Designing a minibinder for a Bdellovibrio STAS domain

A phenylalanine stands out on a strand near the start of the target, a STAS domain-containing protein from Bdellovibrio. The starting design, a 63-residue minibinder, pairs its third strand with that strand and lays its helix over the aromatic ring and a neighbouring helix and loop. All structures and binding effects here are computed, and none has been measured.

Target sequence: MSLQLSFSIADKTTTISLKGALNEYSSALNGVEVNPQFDLTLDLKDLTSINSLGIRNFHSWIYSIECQRLRLLHCPRVFVHQLNLVNGFLPPKAEIESFFVPYFSEASGEETSVLFTKFLEYKAVNGKTKISFPKVTDSQGNPMELDVLKEVYFRFLDFYS

Starting binder: VTLTIERRLDPDGRVTITLELDGDTVRLTLELDADDPEQLAWADRMVERFERLAEEFEAARRR

Modelled complex:
Amino acid sequence: MSLQLSFSIADKTTTISLKGALNEYSSALNGVEVNPQFDLTLDLKDLTSINSLGIRNFHSWIYSIECQRLRLLHCPRVFVHQLNLVNGFLPPKAEIESFFVPYFSEASGEETSVLFTKFLEYKAVNGKTKISFPKVTDSQGNPMELDVLKEVYFRFLDFYS
Amino acid sequence: VTLTIERRLDPDGRVTITLELDGDTVRLTLELDADDPEQLAWADRMVERFERLAEEFEAARRR
């Protein structure tokens, strides 16, 4: 499966789950209709890869969509990379509600992704993002450390609340 | 290019429409409240839009 889109509507909110790859077949997003009077929530948990055509297709689509609130959930590393790389990738009203942060254990070699959620691990304070880094341990109890550069990976939070 | 459409009534009374374009290249799943006419009308429009998209993919393959 190259691209899977799952749609549901509840409580005046359209939820779209995007799974797989954003690529040349992501022009299928042009067939998507959302109610402009509803909130739009995108669940990106299972998005696995993005190429240059996928970036263009997604950017064009998300800027064309009319909705009340625009919320993104479970942003994976591949998507966070795009948020940091491309200024204005999302419309200014976009809210990043949660995203994954990769961690690594030097002791065991274990890798994991930790979900950071708005108002739990990060929040805006006087126009600046404050991050509360959780203690993360591997299966043996050893501490795990960020597998990303702090000053690079989290930069997108200054642009999206 | 093959567009497959399946409609299913779930045990909880929801209707699920699955559209598959060209096998497993693109899949849409619409979960609907069968008692909400606005959702049913929306689903009809989504099916129609994806039927047109499938025709565009077929036209592109011929070029």

Mutations always refer to the binder. Each mutant is made from, and compared with, the running best, which is initially the starting design.

1. Q: What happens with D24L and R49H? A: Predicted affinity is lower, so the starting design stays. Loop residue Asp24 only grazes the target, but helix residue Arg49 hydrogen-bonds to the backbone of target Asn30 and Gly31. Histidine may be too short to do that, though the mutant has no reliable pose to check.

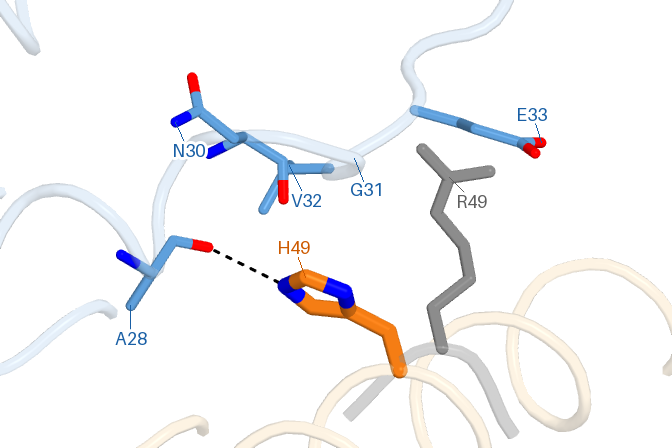
R49H near target Asn30, Gly31 and Glu33, with the old side chain gray, the new one orange and target residues blue. Only one of the repeated predictions is pictured each time, with dashes for its possible hydrogen bonds; the text counts only contacts that most of the models share.

2. Q: How do T25V, R27Y and F50Y fare together? A: They are predicted to be harmless, with no clear gain, and are not kept. Strand positions 25 and 27 retain their backbone pairing and packing. On the helix, Tyr50 adds hydrogen bonds to the backbone of target Ala28 and Val32, while Arg49 stops packing on target Gly31. Gains and costs may cancel.

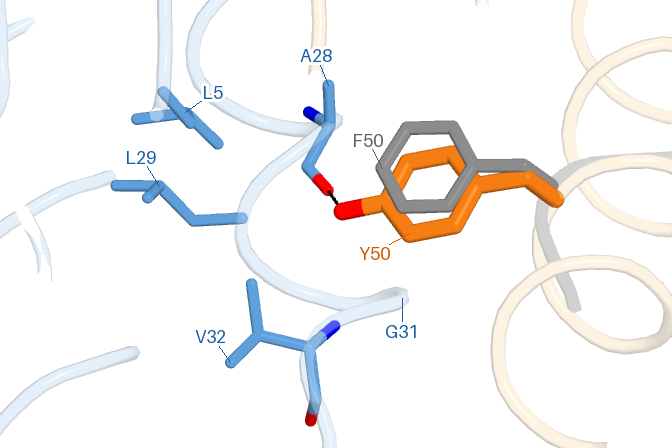
F50Y beside target Ala28, Gly31 and Val32.

3. Q: What about L28F, R45Q and F57H? A: Predicted affinity is far lower, and no dependable pose emerges. Strand residue Leu28 normally packs against target Leu5 and Phe7, where a ring might crowd. Glutamine cannot reproduce the salt bridge from helix residue Arg45 to target Glu33. Phe57 only brushes target Ser27, but no single mutation can be blamed.

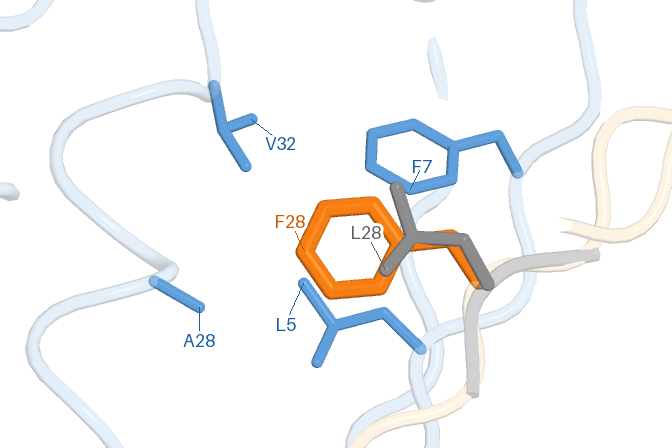
L28F near target Leu5 and Phe7.

4. Q: What do T29V and E31D do to the pairing strand? A: They are predicted to boost binding greatly, giving a new running best. Both positions keep their backbone hydrogen bonds, and Val29 packs on target Gln4 as well as Ser6. Binder residues Thr25, Arg27 and Gln39 gain hydrogen bonds to target Ser2, Gln4 and Ile9, respectively. Valine's strand preference may steady the pairing, but Asp31 could share the credit.

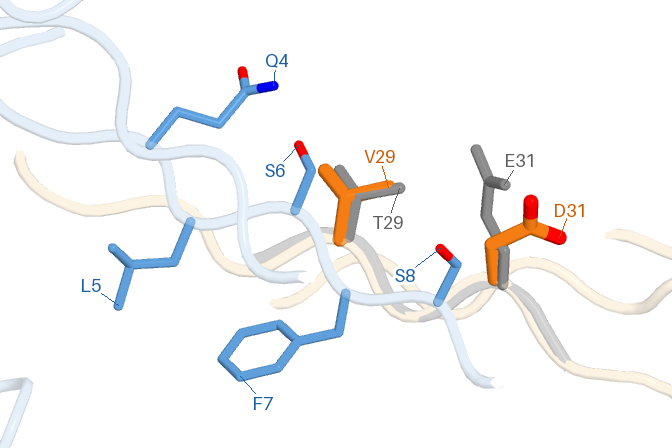
T29V and E31D opposite target Gln4, Ser6 and Phe7.

5. Q: How does the binder take R27Y, D31M and M46E? A: The set is predicted to be very harmful, and its pose is uncertain. It removes the arginine that hydrogen-bonds to target Gln4, while position 31 has been binding through its backbone. Helix residue Met46 packs on target Phe7, Val32 and Glu33, so glutamate there would plausibly put a charge against both nonpolar groups and another acid.

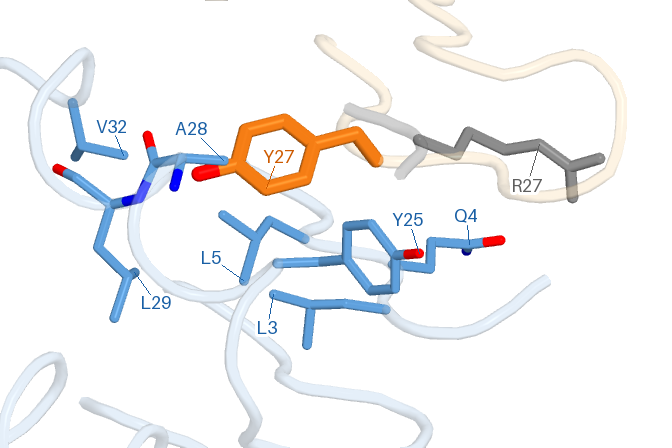
R27Y near target Leu3, Gln4 and Leu5, with the mutant laid onto the earlier design's pose.

6. Q: And M46Q alone? A: It is predicted to diminish binding sharply. Gln46 hydrogen-bonds to target Glu33 but gives up methionine's packing on target Phe7, Val32 and Glu33. Binder Arg45 also stops packing on that glutamate. Polar bonds apparently cannot repay the loss of nonpolar contact here.

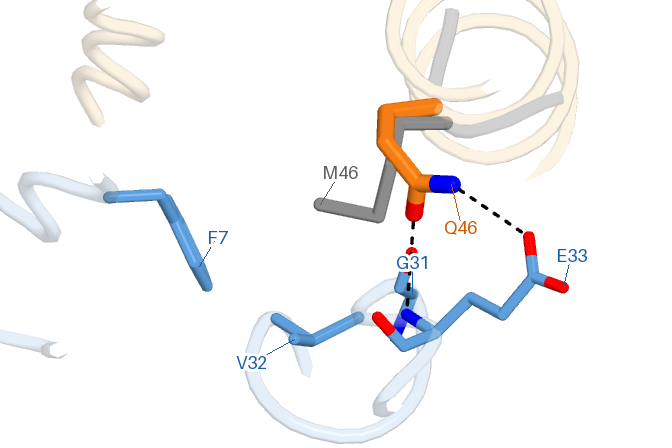
M46Q among target Phe7, Val32 and Glu33.

7. Q: What follows from D31W, R49T and F57N? A: Predicted affinity falls steeply. Trp31 adds packing on target Ser6, but Thr49 loses arginine's hydrogen bonds to the backbone of target Asn30 and Gly31, and Asn57 makes no lasting contact. Shortening residue 49 is a plausible cause, though it is not isolated.

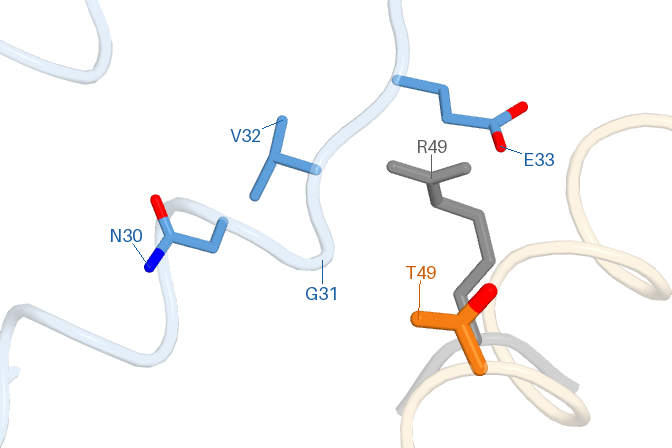
R49T near target Asn30, Gly31 and Glu33.

8. Q: What does F50Y do by itself? A: It is predicted to be helpful and joins the running best. The ring still packs on target Ala28 and now meets Gly31, while the added hydroxyl allows hydrogen bonds to the backbone of target Ala28 and Val32. That seems to outweigh contacts lost by binder Arg49 and Leu53. The other mutations or the different background may have masked this benefit in mutant 2.

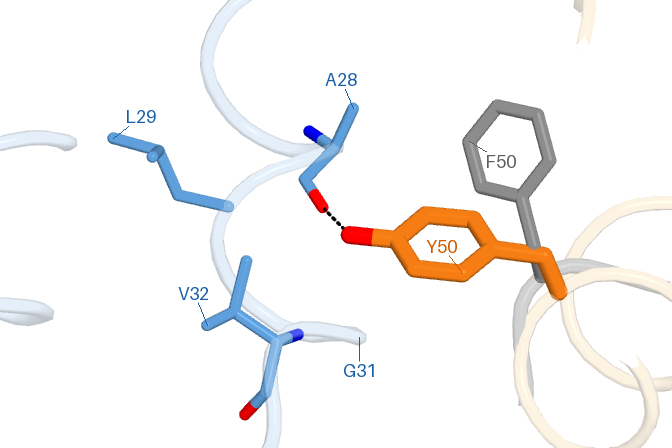
F50Y against target Ala28, Gly31 and Val32.

9. Q: Where do T25I, M46K and R49K lead? A: Predicted affinity is much lower, with no trustworthy pose. Thr25 ordinarily pairs with the target strand and packs on target Tyr25. Lys46 would bring charge to the nonpolar patch that methionine covers, and Lys49 offers fewer hydrogen-bonding options than arginine toward target Gly31. Any of these changes could contribute.

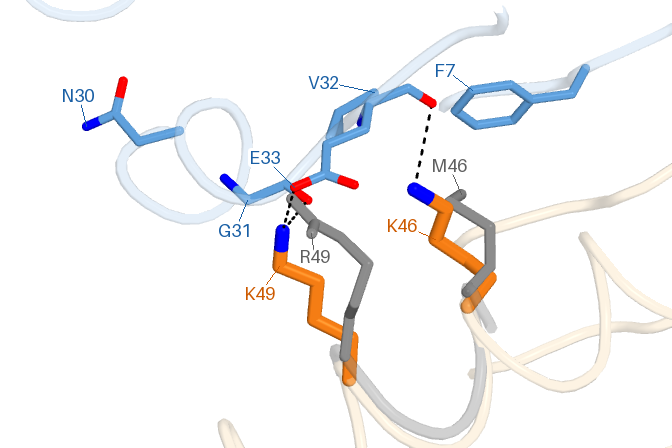
M46K and R49K near target Phe7, Gly31, Val32 and Glu33.

10. Q: How does the helix handle R45F, Y50L and L53F? A: The combination is predicted to diminish binding severely, and the model cannot place it reliably. Phe45 cannot form a salt bridge with target Glu33, and Leu50 lacks tyrosine's hydroxyl. Phe53 also adds bulk beside target Ala28, which leucine only skims. Lost polar bonds and crowding are both possible causes.

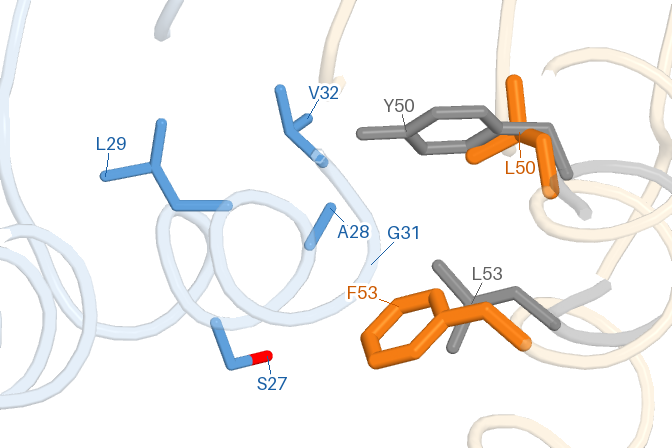
Y50L and L53F near target Ala28, Gly31 and Val32.

11. Q: What is the effect of D24V in the loop? A: It is predicted to be harmful. Where aspartate grazes target Met1 and Ser2, valine packs on target Tyr25. Binder Val26 also gains that ring, while binder Thr25 loses it, and Leu53 and Phe57 gain packing on target Ala28. These contacts do not readily explain the decline.

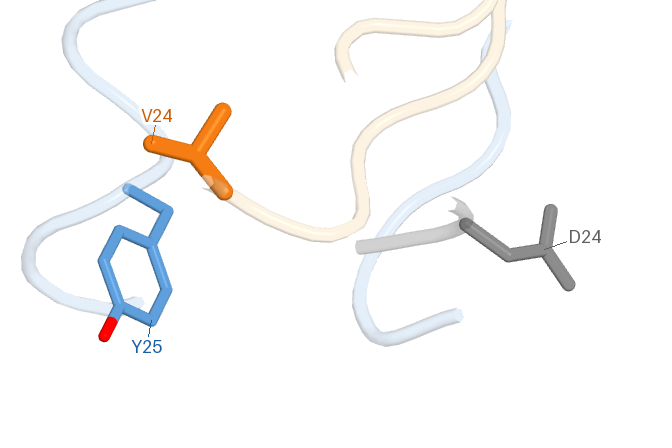
D24V beside target Tyr25, with the old binder laid onto the new pose.

12. Q: What if D24V comes with T25G and A60E? A: Predicted affinity is higher, and all three are carried forward. Val24 and Val26 pack on target Tyr25, while Gly25 keeps the backbone pairing with target Ser2 and Leu3. Glu60, on the helix, has no steady target contact. Removing threonine's side chain may let the valines settle against the ring, although an indirect effect of Glu60 remains possible.

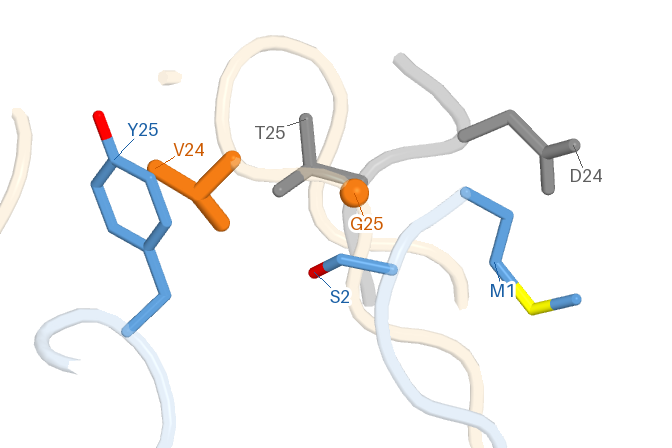
T25G and D24V near target Met1, Ser2 and Tyr25.

13. Q: What comes of V29F, Y50K and L53I? A: They are predicted to be strongly harmful, leaving the pose unresolved. Phenylalanine may fit poorly where Val29 lies across target Gln4 and Ser6. Lysine replaces the ring and hydroxyl that engage target Ala28 and Val32, and Ile53 reshapes another contact with Ala28. Their separate effects are unknown.

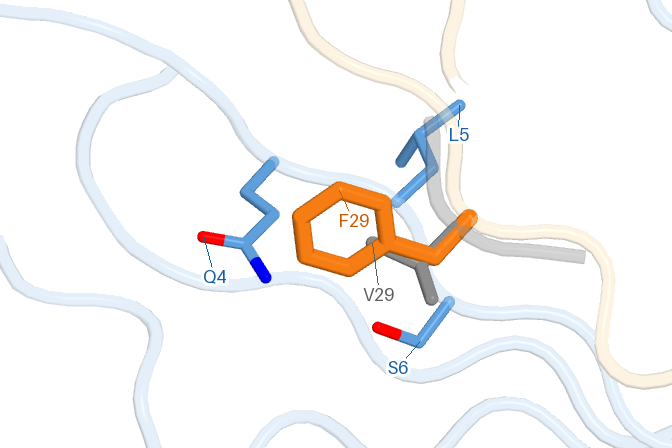
V29F opposite target Gln4, Leu5 and Ser6.

14. Q: How about P11G with L53V? A: The pair is predicted to boost binding and becomes the running best. Position 11, on the binder's first strand, stays out of steady contact. Val53 packs on target Ala28 as leucine does, and binder Tyr50 gains packing on target Val32. The smaller side chain may let the helix seat better, but glycine could be acting through the fold.

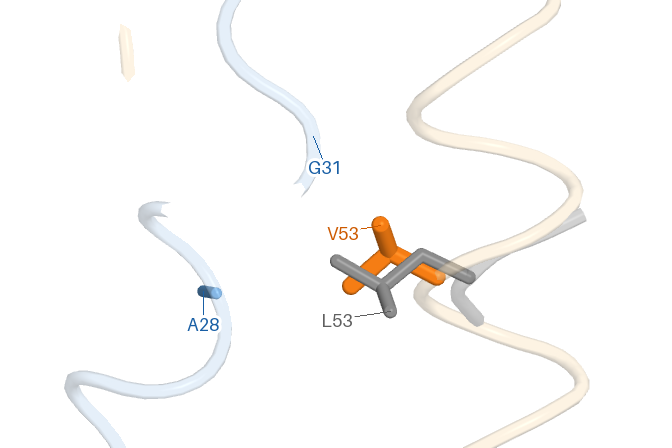
L53V beside target Ala28 and Gly31.

15. Q: What happens under M46L and Y50F? A: Predicted affinity is lower. Leu46 makes only glancing contact with target Phe7, Val32 and Glu33, perhaps because it is branched and shorter than methionine. Phe50 keeps its packing but loses the hydrogen bonds to the target backbone. Binder Arg49 gains a salt bridge to target Glu33, evidently too little to compensate.

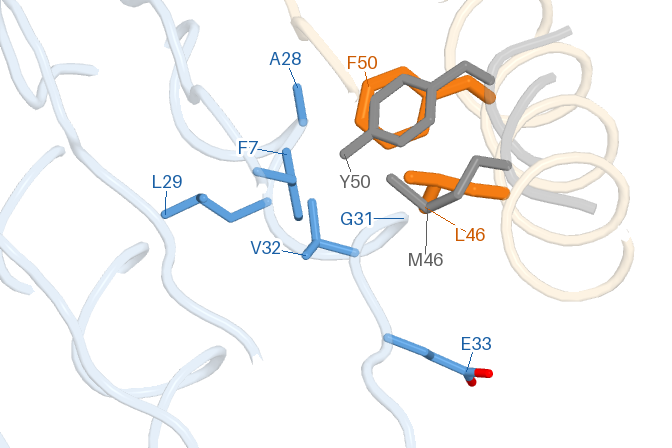
Y50F and M46L near target Phe7, Ala28, Val32 and Glu33.

16. Q: What do D31M and M46N bring? A: They are predicted to diminish binding greatly. Met31 keeps its backbone pairing and adds packing on target Ser6 and Ser8. Short, polar Asn46, however, loses target Phe7 and only brushes Val32 and Glu33. Given mutant 6, position 46 is the likelier cause.

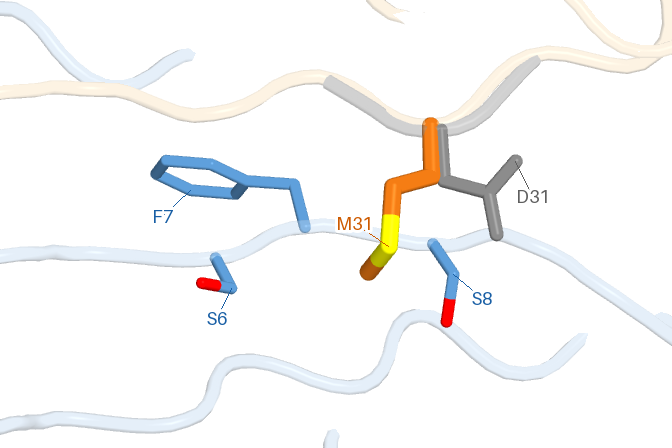
D31M opposite target Ser6, Phe7 and Ser8.

17. Q: How do V24F and G25Y fare? A: Predicted affinity drops, and the running best stands. Phe24 loses valine's packing on target Tyr25. The binder's new Tyr25 takes up that contact but loses the backbone bond to target Ser2. Bulky rings here may unsettle the end of the strand pairing.

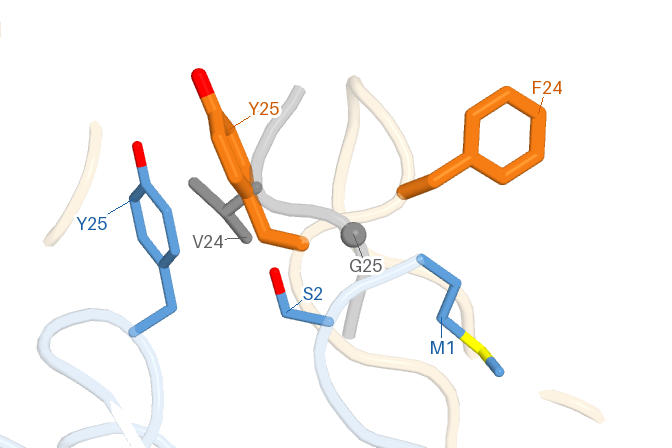
G25Y and V24F near target Met1, Ser2 and Tyr25.

The best design overall is mutant 14, which carries P11G, D24V, T25G, T29V, E31D, F50Y, L53V and A60E. Its interface is modelled with confidence, and its predicted affinity is far higher than the starting design's.

Final binder: VTLTIERRLDGDGRVTITLELDGVGVRLVLDLDADDPEQLAWADRMVERYERVAEEFEAERRR

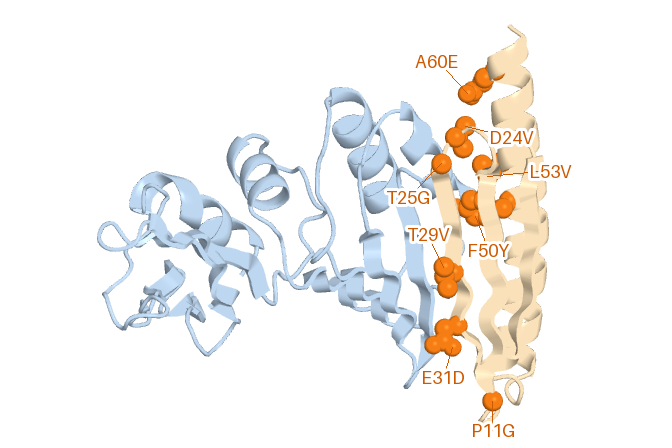
The whole final complex, with the target pale blue, the binder pale orange and side chains that differ from the start as orange spheres.

The predictions favor a binder whose residues 25 to 31 pair backbone to backbone with target Ser2 through Phe7. Along that strand, the best design uses Arg27 and Val29 against target Gln4 and Ser6, with Asp31 at the end. Val24 and Val26 cover target Tyr25, but Val24 is favored only in the company of Gly25 and Glu60.

Around target Phe7, the predictions favor nonpolar side chains: the binder's Leu28, Leu30, Trp42 and especially the long, flexible Met46. On the helix, they favor Tyr50 for both packing and hydrogen bonds to the target backbone, arginines at 45 and 49 toward target Glu33 and the nearby backbone, and a compact Val53 over target Ala28, though only the tyrosine is tested alone.

They argue most clearly against a polar residue at 46 or the loss of the hydroxyl at 50. More tentatively, they discourage replacing the helix arginines or putting aromatic rings at 24, 25, 28, 29 and 53.